The surface this nanobody covers is a patch of strands, short helices and loop, where nonpolar side chains lie beside acidic ones. It belongs to the target, a putative restriction endonuclease domain-containing protein from Planktothrix serta, of which the sequence here may be a single domain. Every structure below is computed, and every outcome comes from how a model rates the predicted interface, so nothing has been measured.

The target sequence is: MADMKADIEVLDIYYYPDVIVTCDPRDREFQYFKRYPKLIIEVISPGTEGFDRGKKFEDYRHLDTLKEYVLIAQDRSSVECFRKNSEGLWVLYPYSSGQEIYLESLDFRCSINDIYEDVEFQVTT

The starting nanobody is: QVQLVESGGGLVQAGGSLRLSCAASGFTVSRAFVHWYRQAPGKEREWVAAIRGRRGSTHYADSVKGRFTISRDNAKNTVYLQMNSLKPEDTAVYYCNVFTLSLRSGLGMYWGQGTQVTVSA

Co-folded model of the target and the binder:
Amino acid sequence: MADMKADIEVLDIYYYPDVIVTCDPRDREFQYFKRYPKLIIEVISPGTEGFDRGKKFEDYRHLDTLKEYVLIAQDRSSVECFRKNSEGLWVLYPYSSGQEIYLESLDFRCSINDIYEDVEFQVTT
Amino acid sequence: QVQLVESGGGLVQAGGSLRLSCAASGFTVSRAFVHWYRQAPGKEREWVAAIRGRRGSTHYADSVKGRFTISRDNAKNTVYLQMNSLKPEDTAVYYCNVFTLSLRSGLGMYWGQGTQVTVSA
Repeated sequence: MADMKADIEVLDIYYYPDVIVTCDPRDREFQYFKRYPKLIIEVISPGTEGFDRGKKFEDYRHLDTLKEYVLIAQDRSSVECFRKNSEGLWVLYPYSSGQEIYLESLDFRCSINDIYEDVEFQVTT
Repeated sequence: QVQLVESGGGLVQAGGSLRLSCAASGFTVSRAFVHWYRQAPGKEREWVAAIRGRRGSTHYADSVKGRFTISRDNAKNTVYLQMNSLKPEDTAVYYCNVFTLSLRSGLGMYWGQGTQVTVSA
């Protein structure tokens, strides 16, 4: 489902996340957007990191069903998972090279090195 | 590009067996979280089985435990669902689903188009 919108209805805005996962039956009827995701993933660059970490994440937190928000860096082996706990607080779980990410919302595990396999970082200047 | 193609469905009498295949391209099944789901006419789609990660751990819904076996062949990049002791209530369209995290080959959740399984009494 490339180009799927996240519809933040209470704010009357849309974003196009890199990954959006929903298991909510209410989202089955929408062809071009989802309103009840449990997981959102953004691939970030230095130019977008401030917005993706700040305002965009703030807006996404209005989605009551959202349990995990994941940021995957393009320029280094760094993955950050923000996970909503049972008290409604968002907890940061950082991952780097040599570690294994856990996505609780999907009960999914993989190594950070597998995410970045065949990726070359340009660090010459 | 990620693609999933299911096959192996058909008509079978109760008590019989079928093996479903999910052939994958555009990613490596040994690094992915692969599921089988099914949807009977007029019912909600339900989860059936999963095989996940490099270790290939397997998980099953209670309704199919002991009768269904999920497996994979990494050389063929294919996941299988062996269905034994089939019952009429197993009648459904069976879907292969994958979640993968790879910046180069695939990022996200993908579905196949499904294969019909019909179990006659």

Residues are numbered sequentially along each chain, not by an antibody scheme. Each design adds mutations to the running best, initially the starting nanobody, and is compared with it.

What do L103N and L107F do in the binder's CDR3? The design is predicted to bind far worse and is dropped. Beforehand, binder Leu103 nestles among target Val43, Ile72, Tyr116 and Val119, with a backbone hydrogen bond to Ile115, while binder Leu107 rests on target Val19. The variant cannot be placed reliably. Polar asparagine probably suits that greasy pocket poorly, though the phenylalanine may contribute.

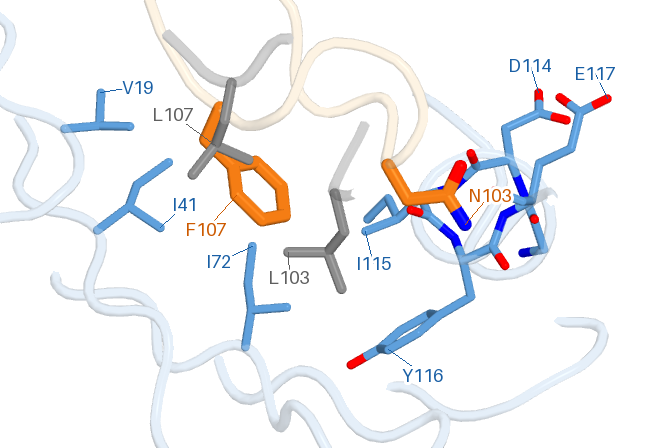
L103N and L107F, laid onto the earlier pose near target Val19, Ile72 and Tyr116, with old side chains gray, new ones orange and target residues blue. Dashes in these pictures mark polar contacts in a single prediction; some don't hold up in repeat predictions, and the text doesn't count them.

What follows from R31K in CDR1? Predicted binding is about the same, so the running best stands. Lysine keeps the salt bridge that arginine makes with target Glu117, suggesting that either positive side chain serves. Elsewhere, binder Met109 loses contact with target Val21.

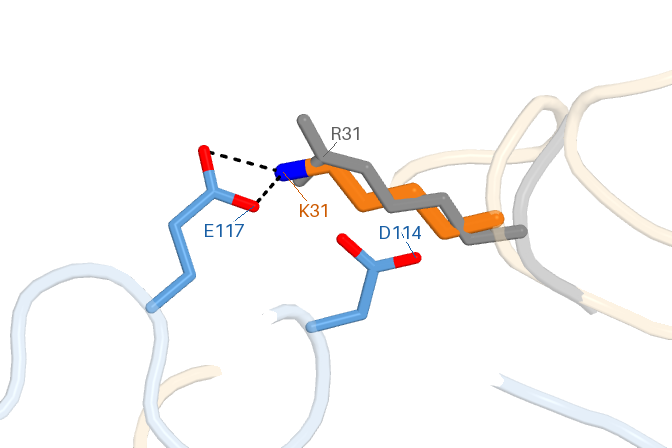
R31K beside target Asp114 and Glu117.

How do L101R and L103F fare in CDR3? This design is expected to be a far weaker binder and is set aside. Binder Leu101 originally lies against target Phe108, Cys110 and Ile115, and the variant has no dependable pose. Burying a charge there is probably costly, and phenylalanine may crowd the neighboring pocket, but the two effects cannot be separated.

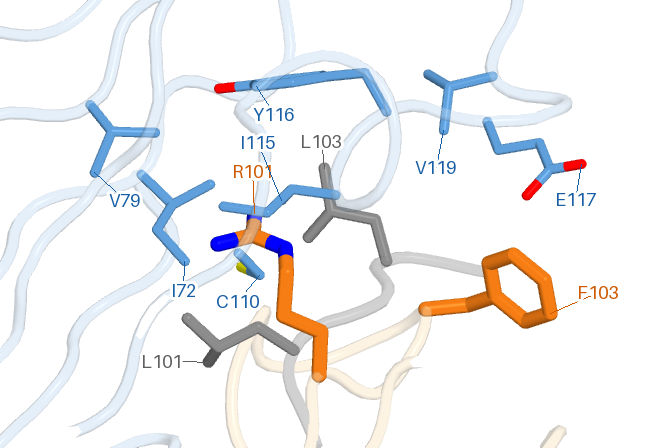
L101R and L103F, laid onto the earlier pose near target Ile72, Cys110 and Ile115.

What happens with F33L in CDR1? The design is predicted to bind better and becomes the running best. Leucine leans on target Phe108 just as phenylalanine does, and binder Arg52 now also presses against target Asp107. The smaller side chain may let its neighbors settle more closely while preserving the nonpolar contact.

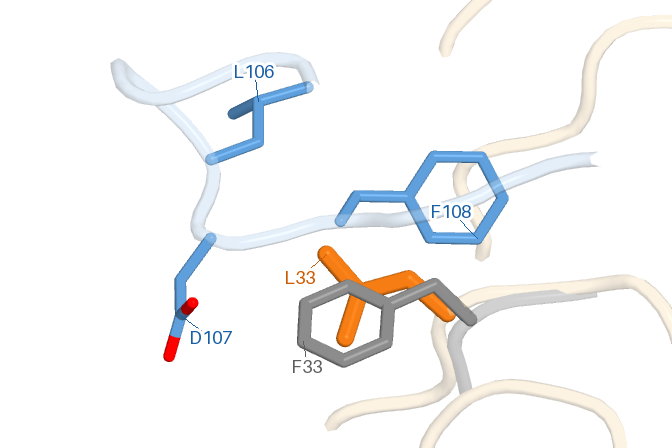
F33L beside target Leu106, Asp107 and Phe108.

What do F99L and L103Y bring to CDR3? The result is expected to be a far weaker binder, and neither mutation is kept. Binder Phe99 initially spans target Leu39, Ile41, Leu103, Leu106 and Phe108; the variant's placement is too uncertain to read contacts from. Leucine may cover too little of that surface, while tyrosine may be too large and polar for the pocket by target Val43 and Ile72.

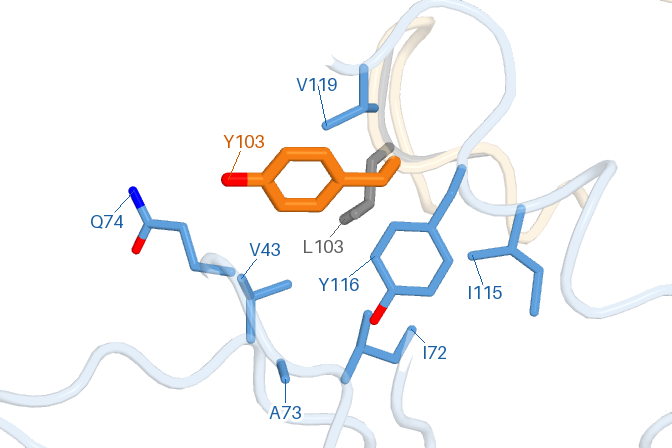
L103Y near target Val43, Ile72, Tyr116 and Val119.

How does CDR2 take R52S with H59R? The pair is predicted to bind better, and both join F33L in the running best. Binder Arg52 gives up its salt bridge and hydrogen bond to target Asp107, leaving a serine that only grazes Asp107 and Phe108. Binder Arg59 brushes Asp107, where histidine has no consistent contact. These contacts do not explain the gain.

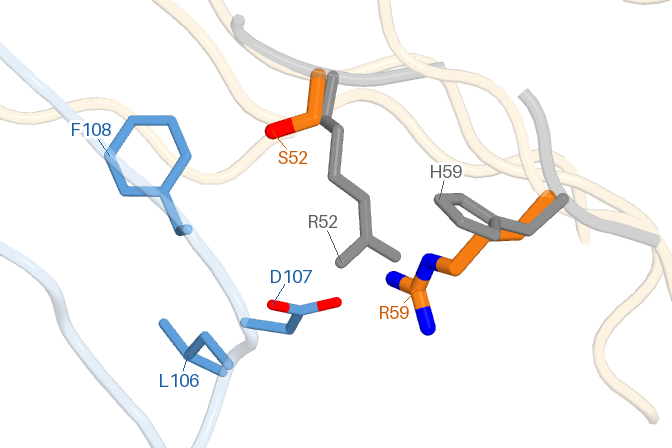
R52S and H59R near target Leu106, Asp107 and Phe108.

What comes of R31K, R54S, R59H and M109E, spread over the three CDRs? Predicted binding is essentially unchanged, and none is carried forward. Binder Lys31 preserves arginine's salt bridges to target Asp114 and Glu117, and His59, like the arginine, just reaches target Asp107. Binder Ser54 forfeits a salt bridge to target Asp114, and Glu109 lacks methionine's contact with target Val21. Those lost contacts seem dispensable here.

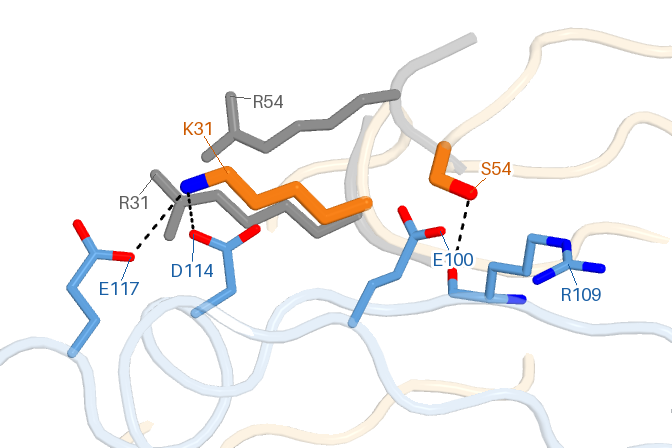
R31K and R54S near target Glu100, Arg109, Asp114 and Glu117.

What about R31K and V34N in CDR1, with R55Y in CDR2 and S105V in CDR3? This design is expected to be a stronger binder, and all four mutations enter the running best. Binder Arg55 forms a salt bridge with target Glu100 but sits close to the like charge of target Arg109. Tyrosine hydrogen-bonds to Glu100 and lies against both, plausibly relieving repulsion. Binder Lys31 keeps its salt bridges, and positions 34 and 105 make no lasting target contact before or after. Binder Arg104 gains a salt bridge to target Asp118, while binder Arg54 loses its own to Asp114. No single mutation can be credited.

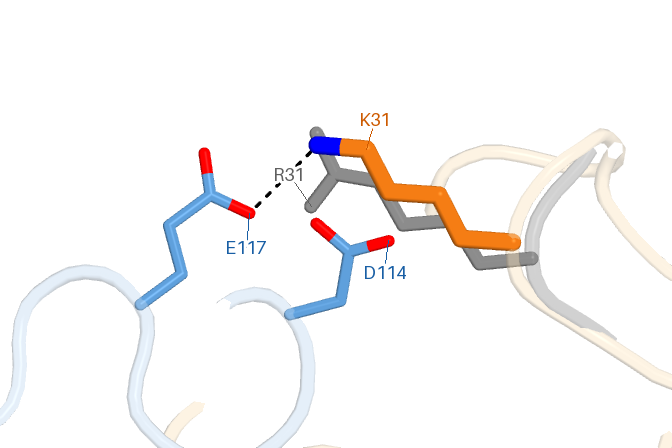
R31K beside target Asp114 and Glu117.

What is the effect of R54S, Y55R and R59H in CDR2, plus L107G in CDR3? The design is predicted to bind far worse and is discarded. Binder Leu107, by now touching target Val19, Val43 and Ile72, becomes a glycine that only skims Asp18 and Val19. Binder Arg55 regains its salt bridge to target Glu100 but again faces Arg109. Binder Ser54 hydrogen-bonds to target Glu100, and His59 to target Asp107, replacing the salt bridge Arg59 has acquired. Since R54S and R59H were tolerated earlier, lost packing and renewed repulsion are the likelier causes.

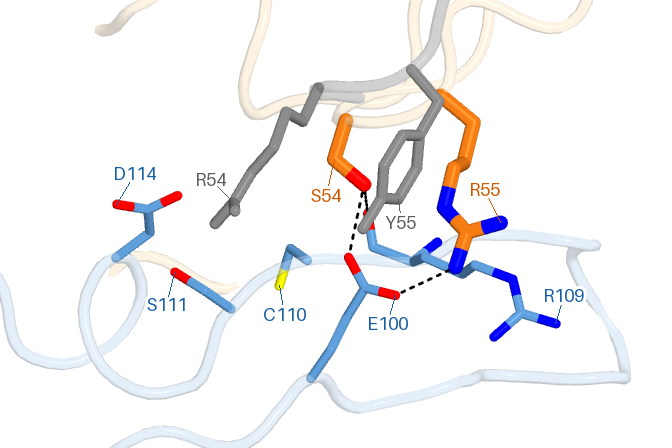
Y55R and R54S near target Glu100, Arg109 and Asp114.

Where do R59S in CDR2 and G108R in CDR3 lead? They give a design expected to be a weaker binder, so the running best stays. Binder Ser59 loses the salt bridge to target Asp107, and binder Arg108 finds no steady partner, whereas glycine lightly touches target Val19. The missing charge pair may matter, as may replacing a flexible glycine in the loop.

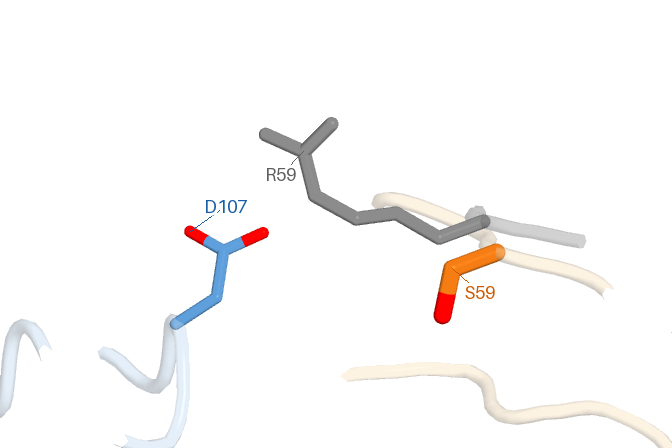
R59S near target Asp107.

How does the nanobody respond to K31N, G53D, F99W and L107Y, across all three CDRs? It is predicted to bind far worse, and the set is rejected. Binder Asn31 still touches target Asp114 but forms no salt bridge to it or Glu117. Binder Asp53 fits more closely than glycine against target Phe108 and Arg109, hydrogen-bonding to the latter's backbone. Binder Trp99 reaches target Val19 and Ile41 but leaves Phe108, while Tyr107 trades target Ile72 for a hydrogen bond to Asp18. The new contacts apparently cannot offset the lost charge pairing and disturbed packing.

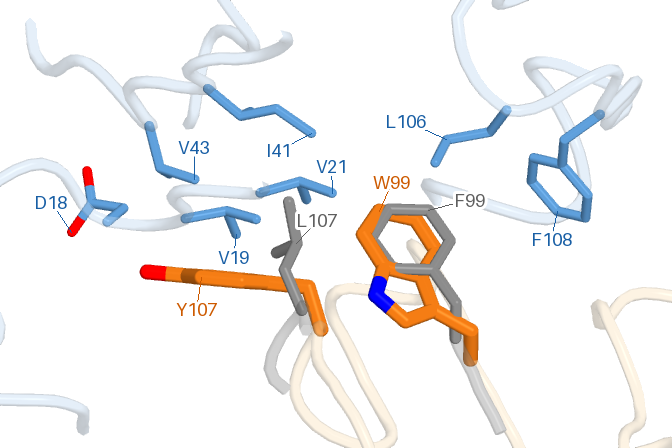
F99W and L107Y near target Asp18, Val19, Ile41 and Phe108.

What changes with L33I in CDR1 and R59H in CDR2? Binding is predicted to be worse, and neither is retained. Binder Ile33 touches target Leu106 as well as Phe108, but binder Phe99 loses Phe108 and binder Leu101 loses target Cys110. Binder His59 exchanges the salt bridge with target Asp107 for a hydrogen bond. Isoleucine's branching may unsettle its neighbors, though the weaker charge pairing could also count.

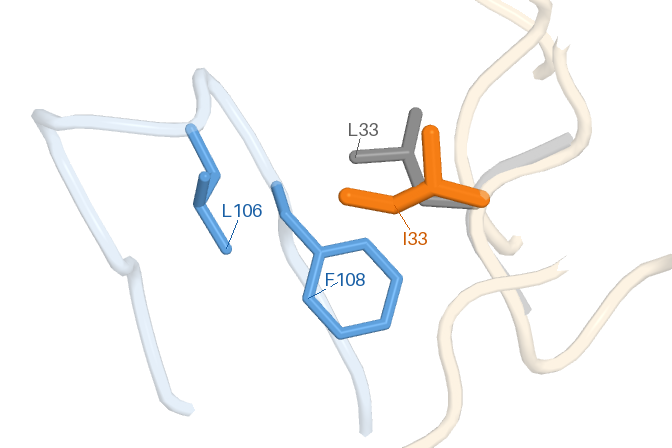
L33I beside target Leu106 and Phe108.

How do S52L in CDR2 and L107V in CDR3 turn out? The design is expected to be a weaker binder and goes no further. Binder Leu52 only grazes target Asp107, gaining nothing evident over serine. Binder Val107 keeps target Val43 and Ile72 but loses Val19, and binder Leu103 slips away from target Val119. Valine may be too short to cover the whole patch.

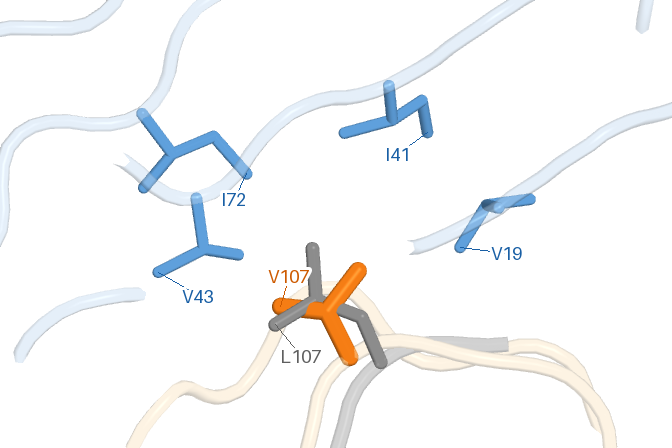
L107V near target Val19, Ile41, Val43 and Ile72.

What results from K31D in CDR1, S52N in CDR2, and R104S and L107M in CDR3? A far weaker binder is expected, leaving the running best in place. Binder Asp31 puts a negative charge beside target Asp114 and Glu117, turning attraction into likely repulsion. Binder Ser104 hydrogen-bonds to the backbone of target Glu117 but gives up the salt bridge to Asp118. Binder Met107 loses target Ile72, and Asn52 remains marginal. Poorer charge matching along this acidic edge is a plausible cause.

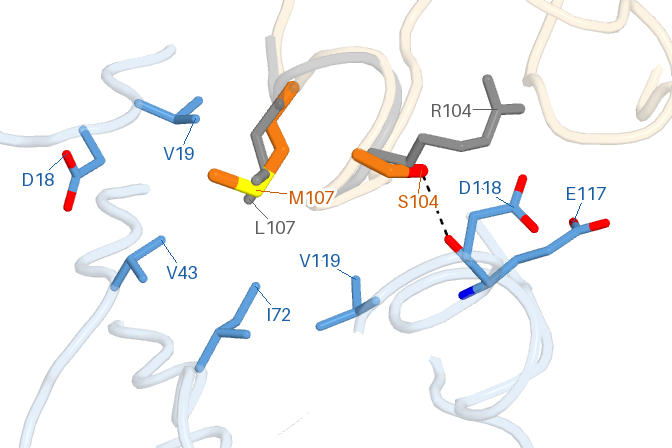
L107M and R104S near target Val19, Val43, Glu117 and Asp118.

What do Y55H in CDR2 and L107F in CDR3 do together? The design is predicted to bind worse and is not adopted. Binder His55 loses tyrosine's hold on target Glu100 and Arg109. Binder Phe107 keeps leucine's partners and adds target Ile115, but binder Leu103 loses target Val43 and Ile72. The ring may therefore gain its contact at a neighbor's expense.

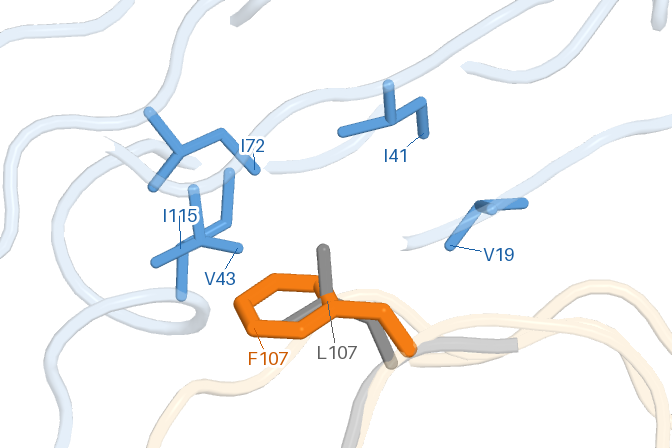
L107F near target Val19, Val43, Ile72 and Ile115.

How do K31P and L33N play out in CDR1? The pair is predicted to bind far worse, so both are dropped. Binder Pro31 still touches target Asp114 but cannot form lysine's salt bridges, and it may constrain the loop. Binder Asn33 stays against target Phe108, offering a polar amide to a nonpolar ring. Contact alone seems insufficient when the chemistry is mismatched.

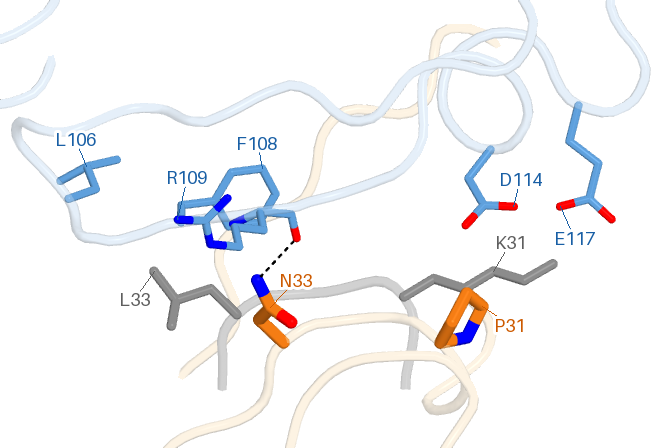
K31P and L33N near target Phe108, Asp114 and Glu117.

What happens when R54L and Y55R in CDR2 accompany F99L and L101N in CDR3? This design is expected to be a far weaker binder and is not kept. No trustworthy pose emerges. Beforehand, binder Phe99 and Leu101 both meet target Phe108, Tyr55 engages target Glu100 and Arg109, and Arg54 scarcely reaches Glu100. Shrinking one central side chain and making the other polar probably undermines the nonpolar core, and repulsion at binder position 55 may add to it.

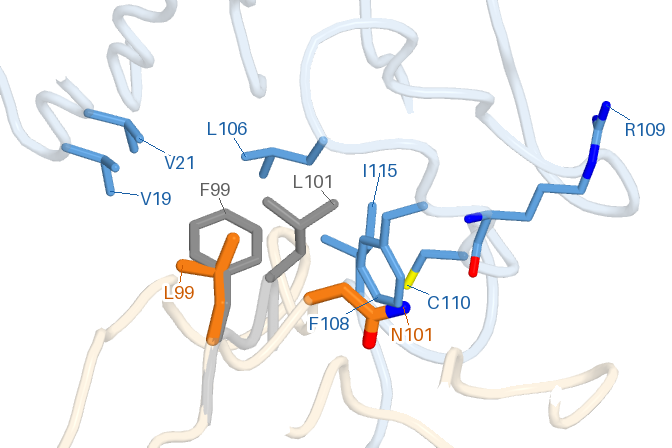
L101N and F99L, laid onto the earlier pose near target Leu106, Phe108, Cys110 and Ile115.

What does L101Y do in CDR3? The design is predicted to bind far worse, and leucine stays. Tyrosine retains target Phe108 and Cys110 but loses target Leu103 and Ile115. Binder Leu103 also loses target Ile115, and binder Lys31 parts from target Asp114. As the only mutation, it accounts for the decline, probably because its long, hydroxyl-tipped ring fits poorly and shifts the surrounding interface.

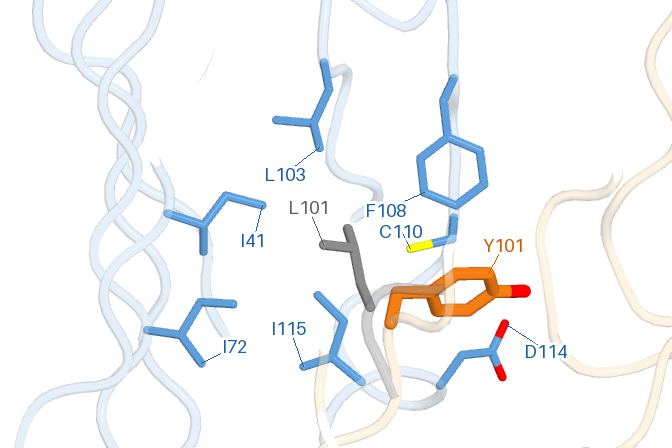
L101Y near target Leu103, Phe108, Cys110 and Ile115.

The best design overall carries R31K, F33L, V34N, R52S, R55Y, H59R and S105V. It is predicted to bind far better than the starting nanobody, and its interface is modelled with confidence.

Its sequence is: QVQLVESGGGLVQAGGSLRLSCAASGFTVSKALNHWYRQAPGKEREWVAAISGRYGSTRYADSVKGRFTISRDNAKNTVYLQMNSLKPEDTAVYYCNVFTLSLRVGLGMYWGQGTQVTVSA

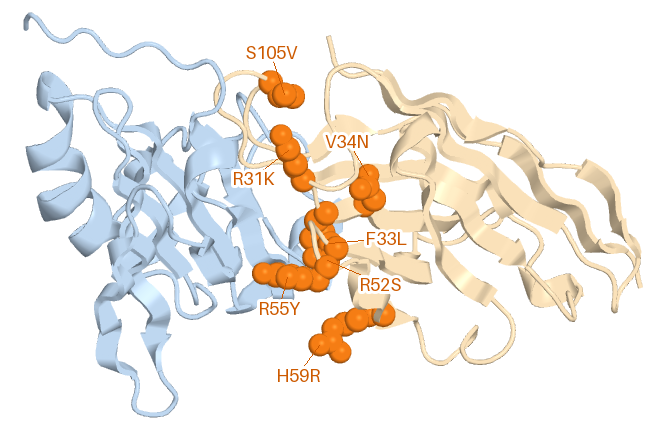
The final complex, with the target pale blue, the binder pale orange and side chains that differ from the start as orange spheres.

On this target, the predictions favor a closely fitted nonpolar core supplied by CDR3. Binder Phe99 covers target Leu106 and Phe108, and binder Leu101 sits among target Leu103, Phe108, Cys110 and Ile115. Binder Leu103 fills the pocket of target Val43, Ile72, Ile115, Tyr116 and Val119, while binder Leu107 covers target Val19, Val43 and Ile72. From CDR1, leucine at position 33 is favored over phenylalanine against target Phe108.

Around that core, the predictions favor complementary charge: lysine or arginine at binder position 31 for target Asp114 and Glu117, binder Arg59 for target Asp107, and binder Arg104 for target Asp118. The framework's Glu44 pairs with target Arg28, though it is never varied. Where target Glu100 and Arg109 adjoin, a neutral, hydrogen-bonding tyrosine at binder position 55 appears suitable.

The changes to avoid are polar, charged, bulkier or shorter replacements in the CDR3 core, and loss or reversal of the positive charge at binder position 31. Most of these come bundled with other mutations, so the firmest single-position predictions are for leucine over phenylalanine at 33 and leucine over tyrosine at 101.